# Changing a minibinder against a DUF2267 protein

The target is a DUF2267 domain-containing protein from Cytophagales.

Target sequence: MAMDFEKYAMKGNEFLNRLATNLGNEDRDHAARIVRSTFRVLRNHVTLEESFQLLSQLPMALKGIYVDGWKLSDHRKIKTIDDLVTEIIQEEGNAAWRDFNSKEEIIDAVRAVIDTLKSYVSSGEINQFLGTLPRQLQDLFQSSPIE

Starting binder: SRRERLFAAARELLRIIKEEGNPNYPLQELQFRMLPDSMTDEELYEFARKLARMAGLSEEEFREVVESQ

In silico complex, binder last:
Amino acid sequence: MAMDFEKYAMKGNEFLNRLATNLGNEDRDHAARIVRSTFRVLRNHVTLEESFQLLSQLPMALKGIYVDGWKLSDHRKIKTIDDLVTEIIQEEGNAAWRDFNSKEEIIDAVRAVIDTLKSYVSSGEINQFLGTLPRQLQDLFQSSPIE
Amino acid sequence: SRRERLFAAARELLRIIKEEGNPNYPLQELQFRMLPDSMTDEELYEFARKLARMAGLSEEEFREVVESQ
């Protein structure tokens, strides 16, 4: 099983293309910002064990996105929908005001990441991950978008 | 300064969006409070332009808001 970095890149680009479609556009750079910020918020929220369980199922390129810039001292539990919104804005920095016009768009973006992950990660791992979130967010991410 | 005028313009535009009952107001207010210190004046101008579009202002009306600050 030789390493094939071209295959890793192709799989990573496949993920970004699917995410862009789920976000409602074909903008891969936008998709990259969304998955980056979402992974950073989620890694601060869950335990290291939970992160490594998810990492084991990610495409190789996405593992890199998940761990990039990781400072293990940053633990920020998400307890409310507004916690999630605030953390996404913080991780996107100067791009946030360009990417989002409403709180609903932020929730939809995170849902799109989770939905895209379902093509690569087992349902058991997705359900375990969603179970770490407050109930209101679990309900939002487990149902299809209304509209 | 131009930066101070742009912040004042953004605050005025946020007030208009709020008074109009725009459902996007809560996020815009939060984003305004969270704008990074590294934001350039051009980026702040574009943020204010976004708010003006939400408020239904023409480009000319937006420039008048900025110039009146």

Every structure and binding effect described here is predicted by computation, not measured.

## Helix 2 and its neighbours

What does Asn24Ser/Pro36Leu/Glu46Tyr do to the starting binder?

Result: The mutant ranks far lower. The original residues touch target Asn101, Asn94 and Trp97, respectively. With all three changed, the binder cannot be placed reliably, and no single change can be blamed.

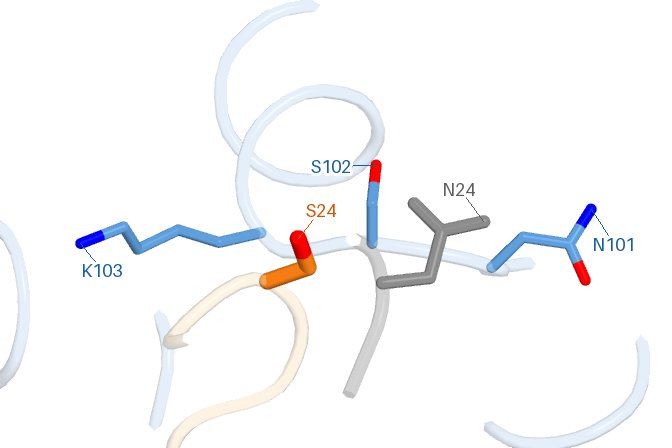
Asn24Ser near target Asn101, Ser102 and Lys103, with the old side chain gray, the new one orange and target residues blue. Throughout, dashed lines are the polar contacts of just the one model drawn; the discussion ignores those that don't recur across predictions.

How does Leu30Phe/Met34Glu fare?

Result: Predicted binding is far weaker, with no dependable complex. Both original residues lie against target Ile89, and Met34 also reaches target Thr86 and Gln90. A carboxylate may be unwelcome beside the nonpolar isoleucine.

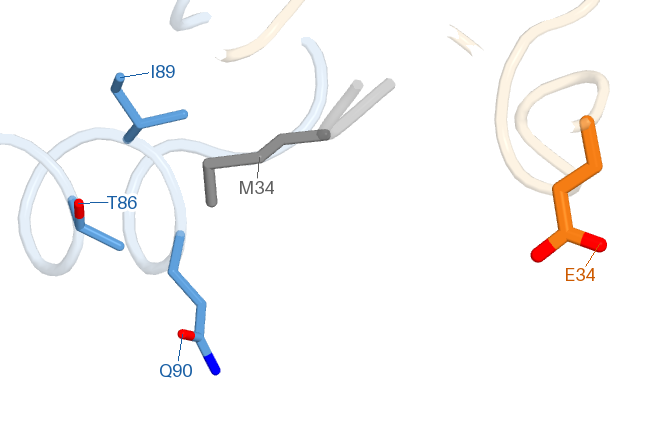
Met34Glu overlaid on the earlier complex, near target Thr86, Ile89 and Gln90.

What about Leu27Arg/Phe47Gln?

Result: It is far inferior by the score, and its placement is uncertain. Binder Leu27 normally nestles against target residues 100–103 and Ile106, while Phe47 meets target Trp97. Polar replacements probably spoil this packing.

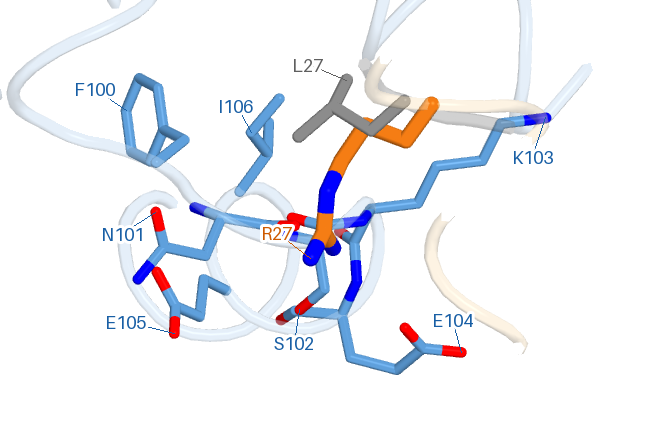
Leu27Arg overlaid on the earlier complex, near target Phe100, Lys103 and Ile106.

Does Phe7Lys/Met34Leu make a difference?

Result: The ranking is about the same, so the start remains the current lead. Binder position 7 makes no steady contact. Leu34 keeps target Ile89 but gives up Thr86 and Gln90, while neighbouring binder residues move onto Ile89, perhaps compensating.

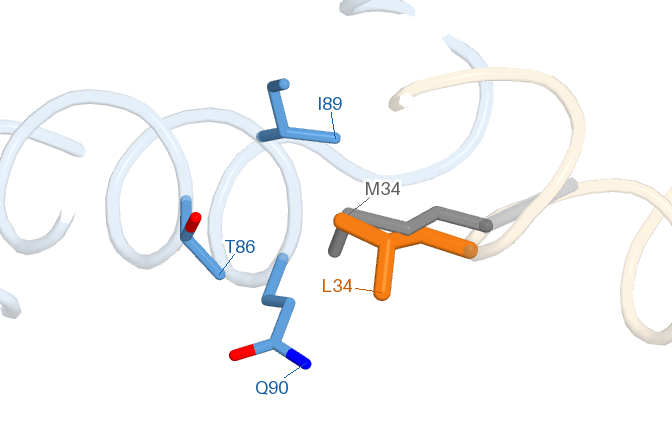
Met34Leu beside target Thr86, Ile89 and Gln90.

Where does Leu30Tyr/Leu35Gln/Pro36Asn rank?

Result: It ranks far lower. Tyr30 still meets target Ile89, and Gln35 gains a hydrogen bond to the backbone of target Gly93. However, Asn36 loses target Asn94, and the binder's Leu27 loses target Phe100. The new polar contacts apparently do not offset the disturbed packing.

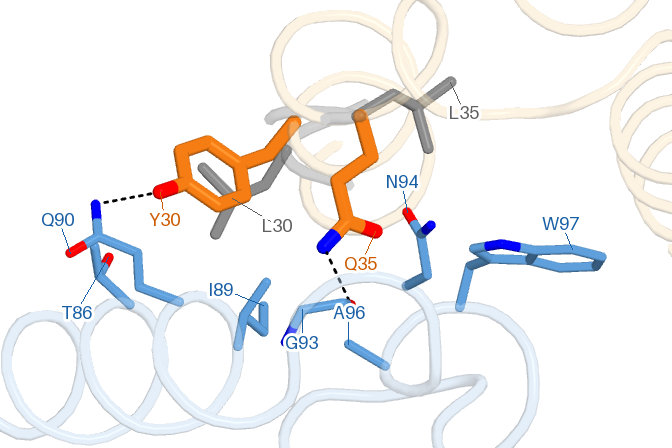
Leu30Tyr and Leu35Gln near target Ile89, Gly93 and Trp97.

What follows from Pro26Trp/Leu27Lys?

Result: The mutant is predicted to bind far more weakly and finds no convincing position. Pro26 only grazed target Lys103, whereas Leu27 was extensively packed. As with arginine, a positive charge beside target Lys103 is a plausible problem, though neither was tested alone.

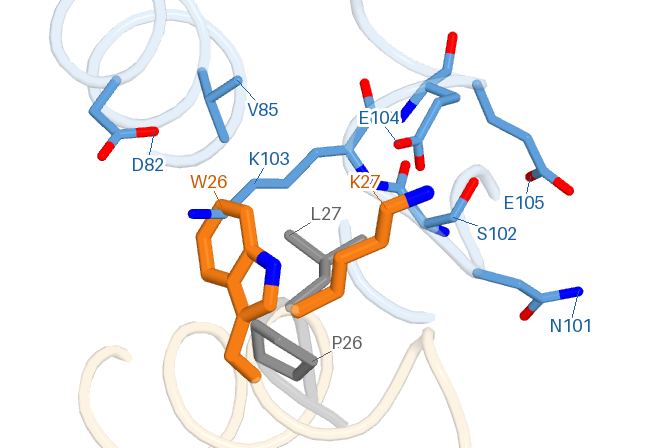
Pro26Trp and Leu27Lys overlaid on the earlier complex, near target Val85, Asn101 and Lys103.

## Helix 3 opposite target Trp97 and Arg98

How does Glu43Asp/Phe47Val compare?

Result: It is roughly level with the current lead and is not kept. Glu43 hydrogen-bonded to target Asn94 and formed a salt bridge with Arg98; the shorter Asp43 only brushes the target. Val47 still contacts target Trp97, so an aromatic ring seems dispensable in this setting.

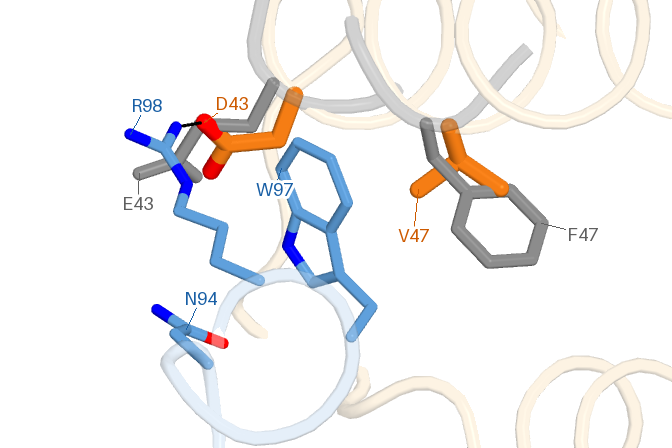
Glu43Asp and Phe47Val beside target Asn94, Trp97 and Arg98.

What happens with Pro36Gln/Glu43Arg?

Result: Predicted binding is weaker. Gln36 loses the contact with target Asn94, and Arg43 puts a positive charge near target Arg98. Trading a salt bridge for repulsion likely contributes.

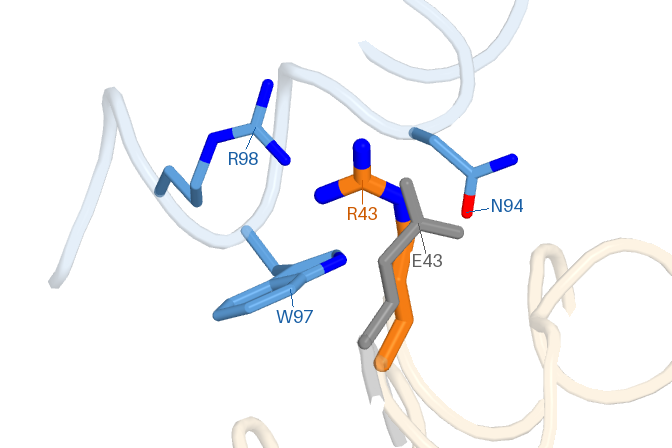
Glu43Arg beside target Asn94, Trp97 and Arg98.

And with Glu43Ser/Met54Gln?

Result: This mutant ranks lower. Ser43 hydrogen-bonds to target Arg98 but lacks the salt bridge and the bond to Asn94. Gln54 scarcely reaches target Asn101, where Met54 rested. Either loss could matter.

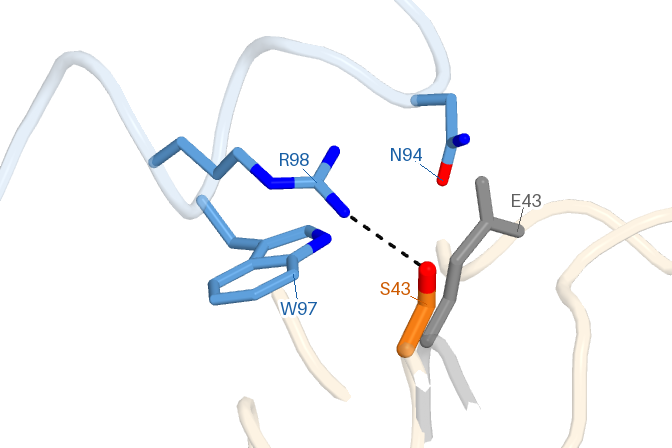
Glu43Ser beside target Asn94, Trp97 and Arg98.

What is the effect of Met39Ser/Glu46Arg/Lys50Arg?

Result: By the score it is far inferior, with no trustworthy arrangement. In the current lead, Met39 and Glu46 flank target Trp97, and Lys50 bonds to the backbone of target Trp97 and Phe100. Serine offers less packing surface, and arginine may not reproduce lysine's bonding geometry.

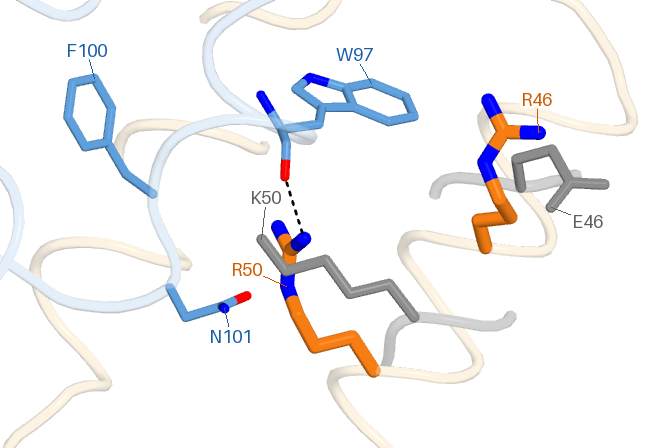
Lys50Arg and Glu46Arg near target Trp97, Phe100 and Asn101.

## The surface from target Ile89 to Arg98

How does Gln31Leu/Met54Ala/Arg63Glu fare?

Result: It ranks higher and becomes the current lead. Gln31 hydrogen-bonded to the backbone of target Ala96 and Phe100; Leu31 instead fits against target Ile89, Ala96 and Trp97. Ala54 loses target Asn101, and position 63 has no steady contact. Nonpolar packing at 31 is the likeliest benefit, although it is not isolated.

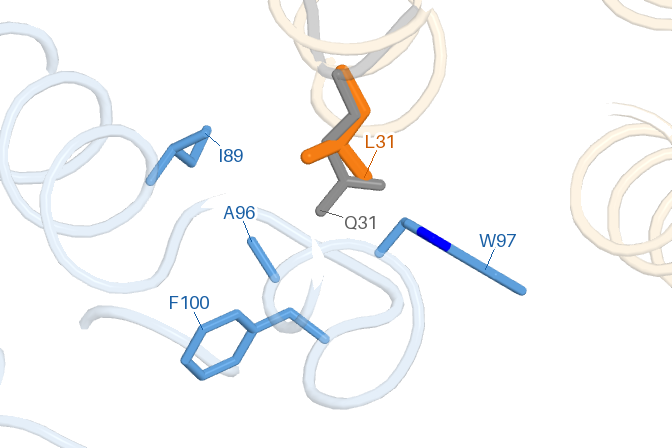
Gln31Leu among target Ile89, Ala96, Trp97 and Phe100.

What does Pro36Gly/Glu43Asp do to this design?

Result: Predicted binding is stronger, and both changes carry forward. Glu43 had retained only its bond to target Asn94, whereas Asp43 touches target Trp97 and pairs with Arg98. Gly36 makes no steady contact but may let the backbone adjust: binder Leu35 now reaches target Ile89 and Gly93, and binder Ser38 bonds to target Asn94. Asp43 brought no gain alongside Val47, so context appears to matter.

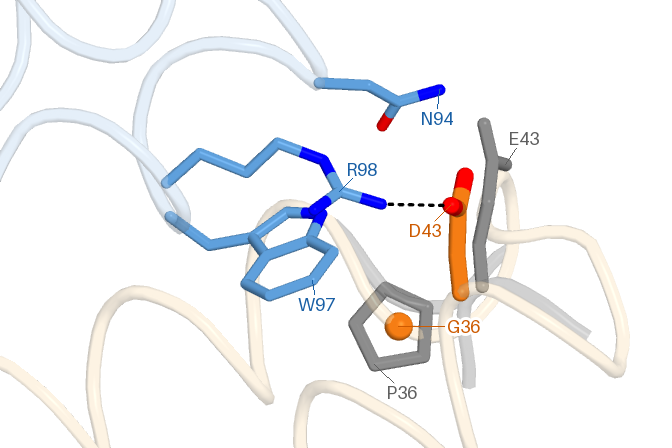
Glu43Asp and Pro36Gly near target Asn94, Trp97 and Arg98.

Where does Leu35Phe/Met39Asn/Phe47Asp land?

Result: It ranks far lower, and no reliable complex emerges. All three original residues contact target Trp97. Surrounding that large ring with an amide and a carboxylate probably costs hydrophobic packing, and Phe35 may crowd the site.

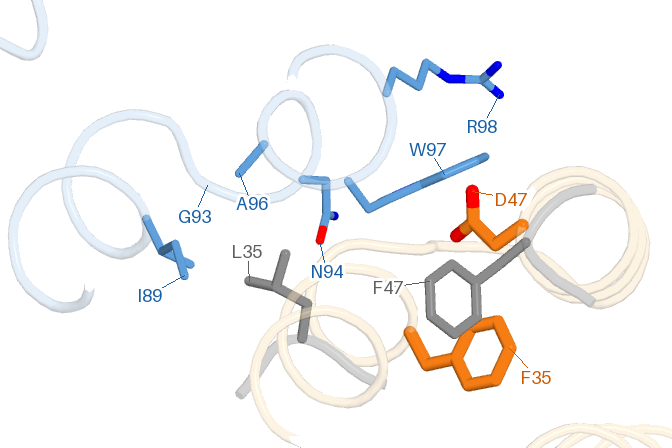
Leu35Phe and Phe47Asp overlaid on the earlier complex, near target Ile89, Gly93 and Trp97.

## The target's Phe100 loop and adjoining helix

What comes of Gln28Thr/Lys50Asn?

Result: Predicted binding is far weaker. Thr28 loses the hydrogen bond to the backbone of target Asn101, and Asn50 loses those to target Trp97 and Phe100. Both replacements are polar but seem too short to reach.

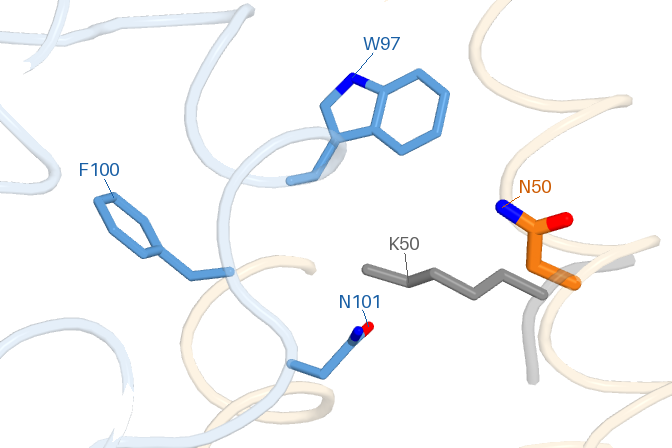
Lys50Asn beside target Trp97, Phe100 and Asn101.

How does Leu31Val/Phe47Ile compare?

Result: It is far inferior by the score. Both residues still touch target Trp97, but Val31 misses target Ala96. Binder Leu35 also leaves Trp97, and binder Asp43 loses its salt bridge. Shape seems to matter as well as hydrophobicity, with these smaller, beta-branched residues fitting poorly together.

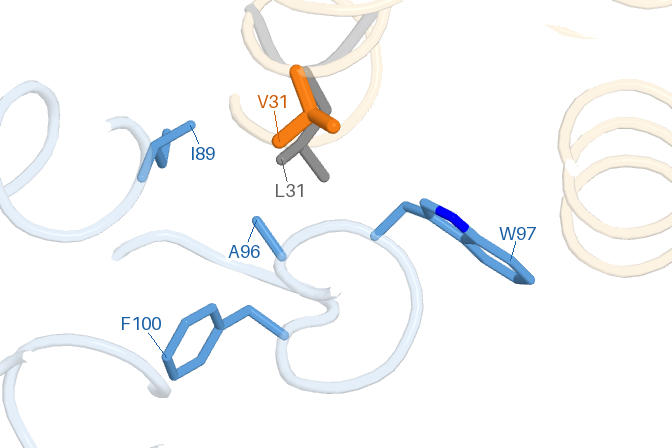
Leu31Val among target Ile89, Ala96, Trp97 and Phe100.

What about Leu31Met/Asp43Asn?

Result: Predicted binding is essentially unchanged, and the current lead stays. Met31 keeps leucine's contacts and adds target Phe100, while Asn43 replaces the salt bridge to target Arg98 with a hydrogen bond. Both may be tolerated, or their effects may cancel.

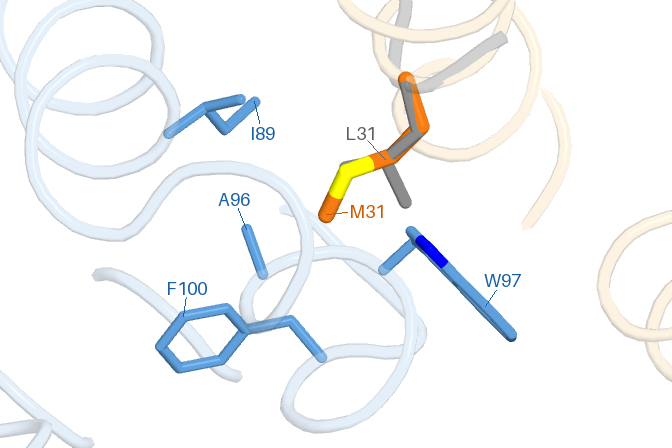
Leu31Met among target Ile89, Ala96, Trp97 and Phe100.

Does Gln28Phe/Val65Ile shift the ranking?

Result: The mutant is predicted to bind more tightly and becomes the current lead. Phe28 gives up the bond to the backbone of target Asn101, while binder Asn24 gains one. Position 65 has no steady contact, and binder Leu27 loses target Ile106. These contacts do not clearly explain the gain.

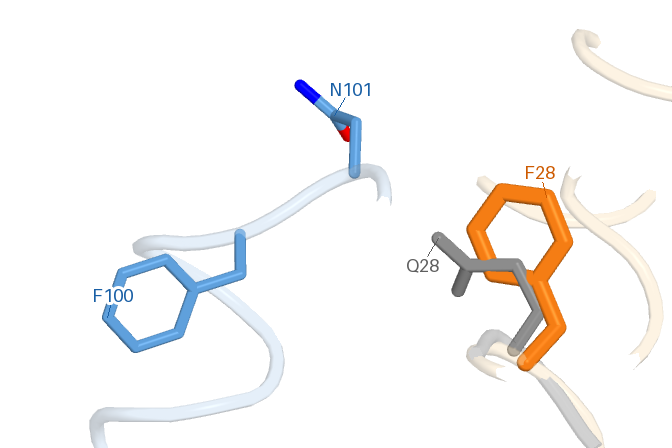
Gln28Phe beside target Phe100 and Asn101.

What happens with Asn24Thr/Lys50Tyr?

Result: It ranks far lower and cannot be positioned with confidence. Asn24 and Lys50 both hydrogen-bonded to target Asn101, and Lys50 also held the backbone of target Trp97 and Phe100. Threonine and bulky tyrosine probably cannot rebuild that network.

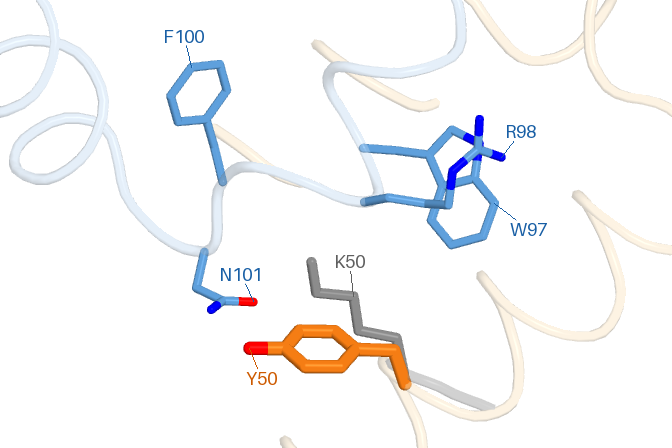
Lys50Tyr overlaid on the earlier complex, near target Trp97, Phe100 and Asn101.

How does Ile16Arg/Leu27Phe/Asp43Glu fare?

Result: It ranks about the same and is not adopted. Phe27 adds target Val85 and Ile106, but binder Asn24 loses its bond to the target backbone, possibly offsetting that. Glu43 keeps aspartate's contacts, and position 16 makes no steady contact.

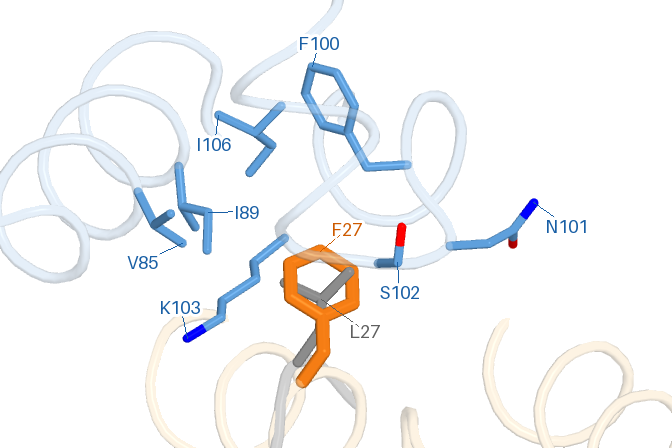
Leu27Phe near target Val85, Phe100, Lys103 and Ile106.

## The whole interface

The best design carries Gln28Phe/Gln31Leu/Pro36Gly/Glu43Asp/Met54Ala/Arg63Glu/Val65Ile. It ranks far higher than the start, and its interface is predicted with confidence.

Final binder: SRRERLFAAARELLRIIKEEGNPNYPLFELLFRMLGDSMTDEDLYEFARKLARAAGLSEEEFEEIVESQ

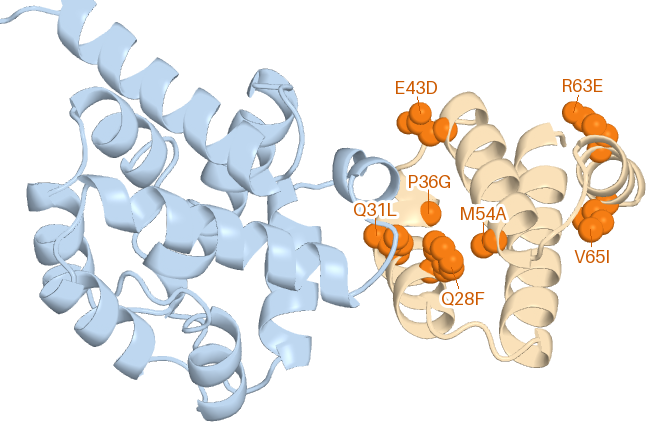
The final complex, with the target pale blue, the binder pale orange and side chains that differ from the start as orange spheres.

What does this target want from a binder?

The predictions favor a nonpolar face over target Ile89 and Trp97, supplied by binder Leu30, Leu31, Met34, Leu35, Met39 and Phe47, with Glu46 alongside. Position 31 suits leucine or methionine, long enough to reach target Ala96. Position 27 suits leucine or phenylalanine against the target's Phe100 loop.

Around that face, they favor binder Lys50 and Asn24 for hydrogen bonds to the target backbone, and an acid at 43 opposite target Arg98, although asparagine is tolerated alongside Met31. Glycine at 36 may help the binder settle.

They disfavor positive charge at binder positions 27 and 43, polar or charged residues in the nonpolar face, the Val31/Ile47 pair, and replacing Lys50. Every mutant combines changes, so these preferences for individual positions remain inferences.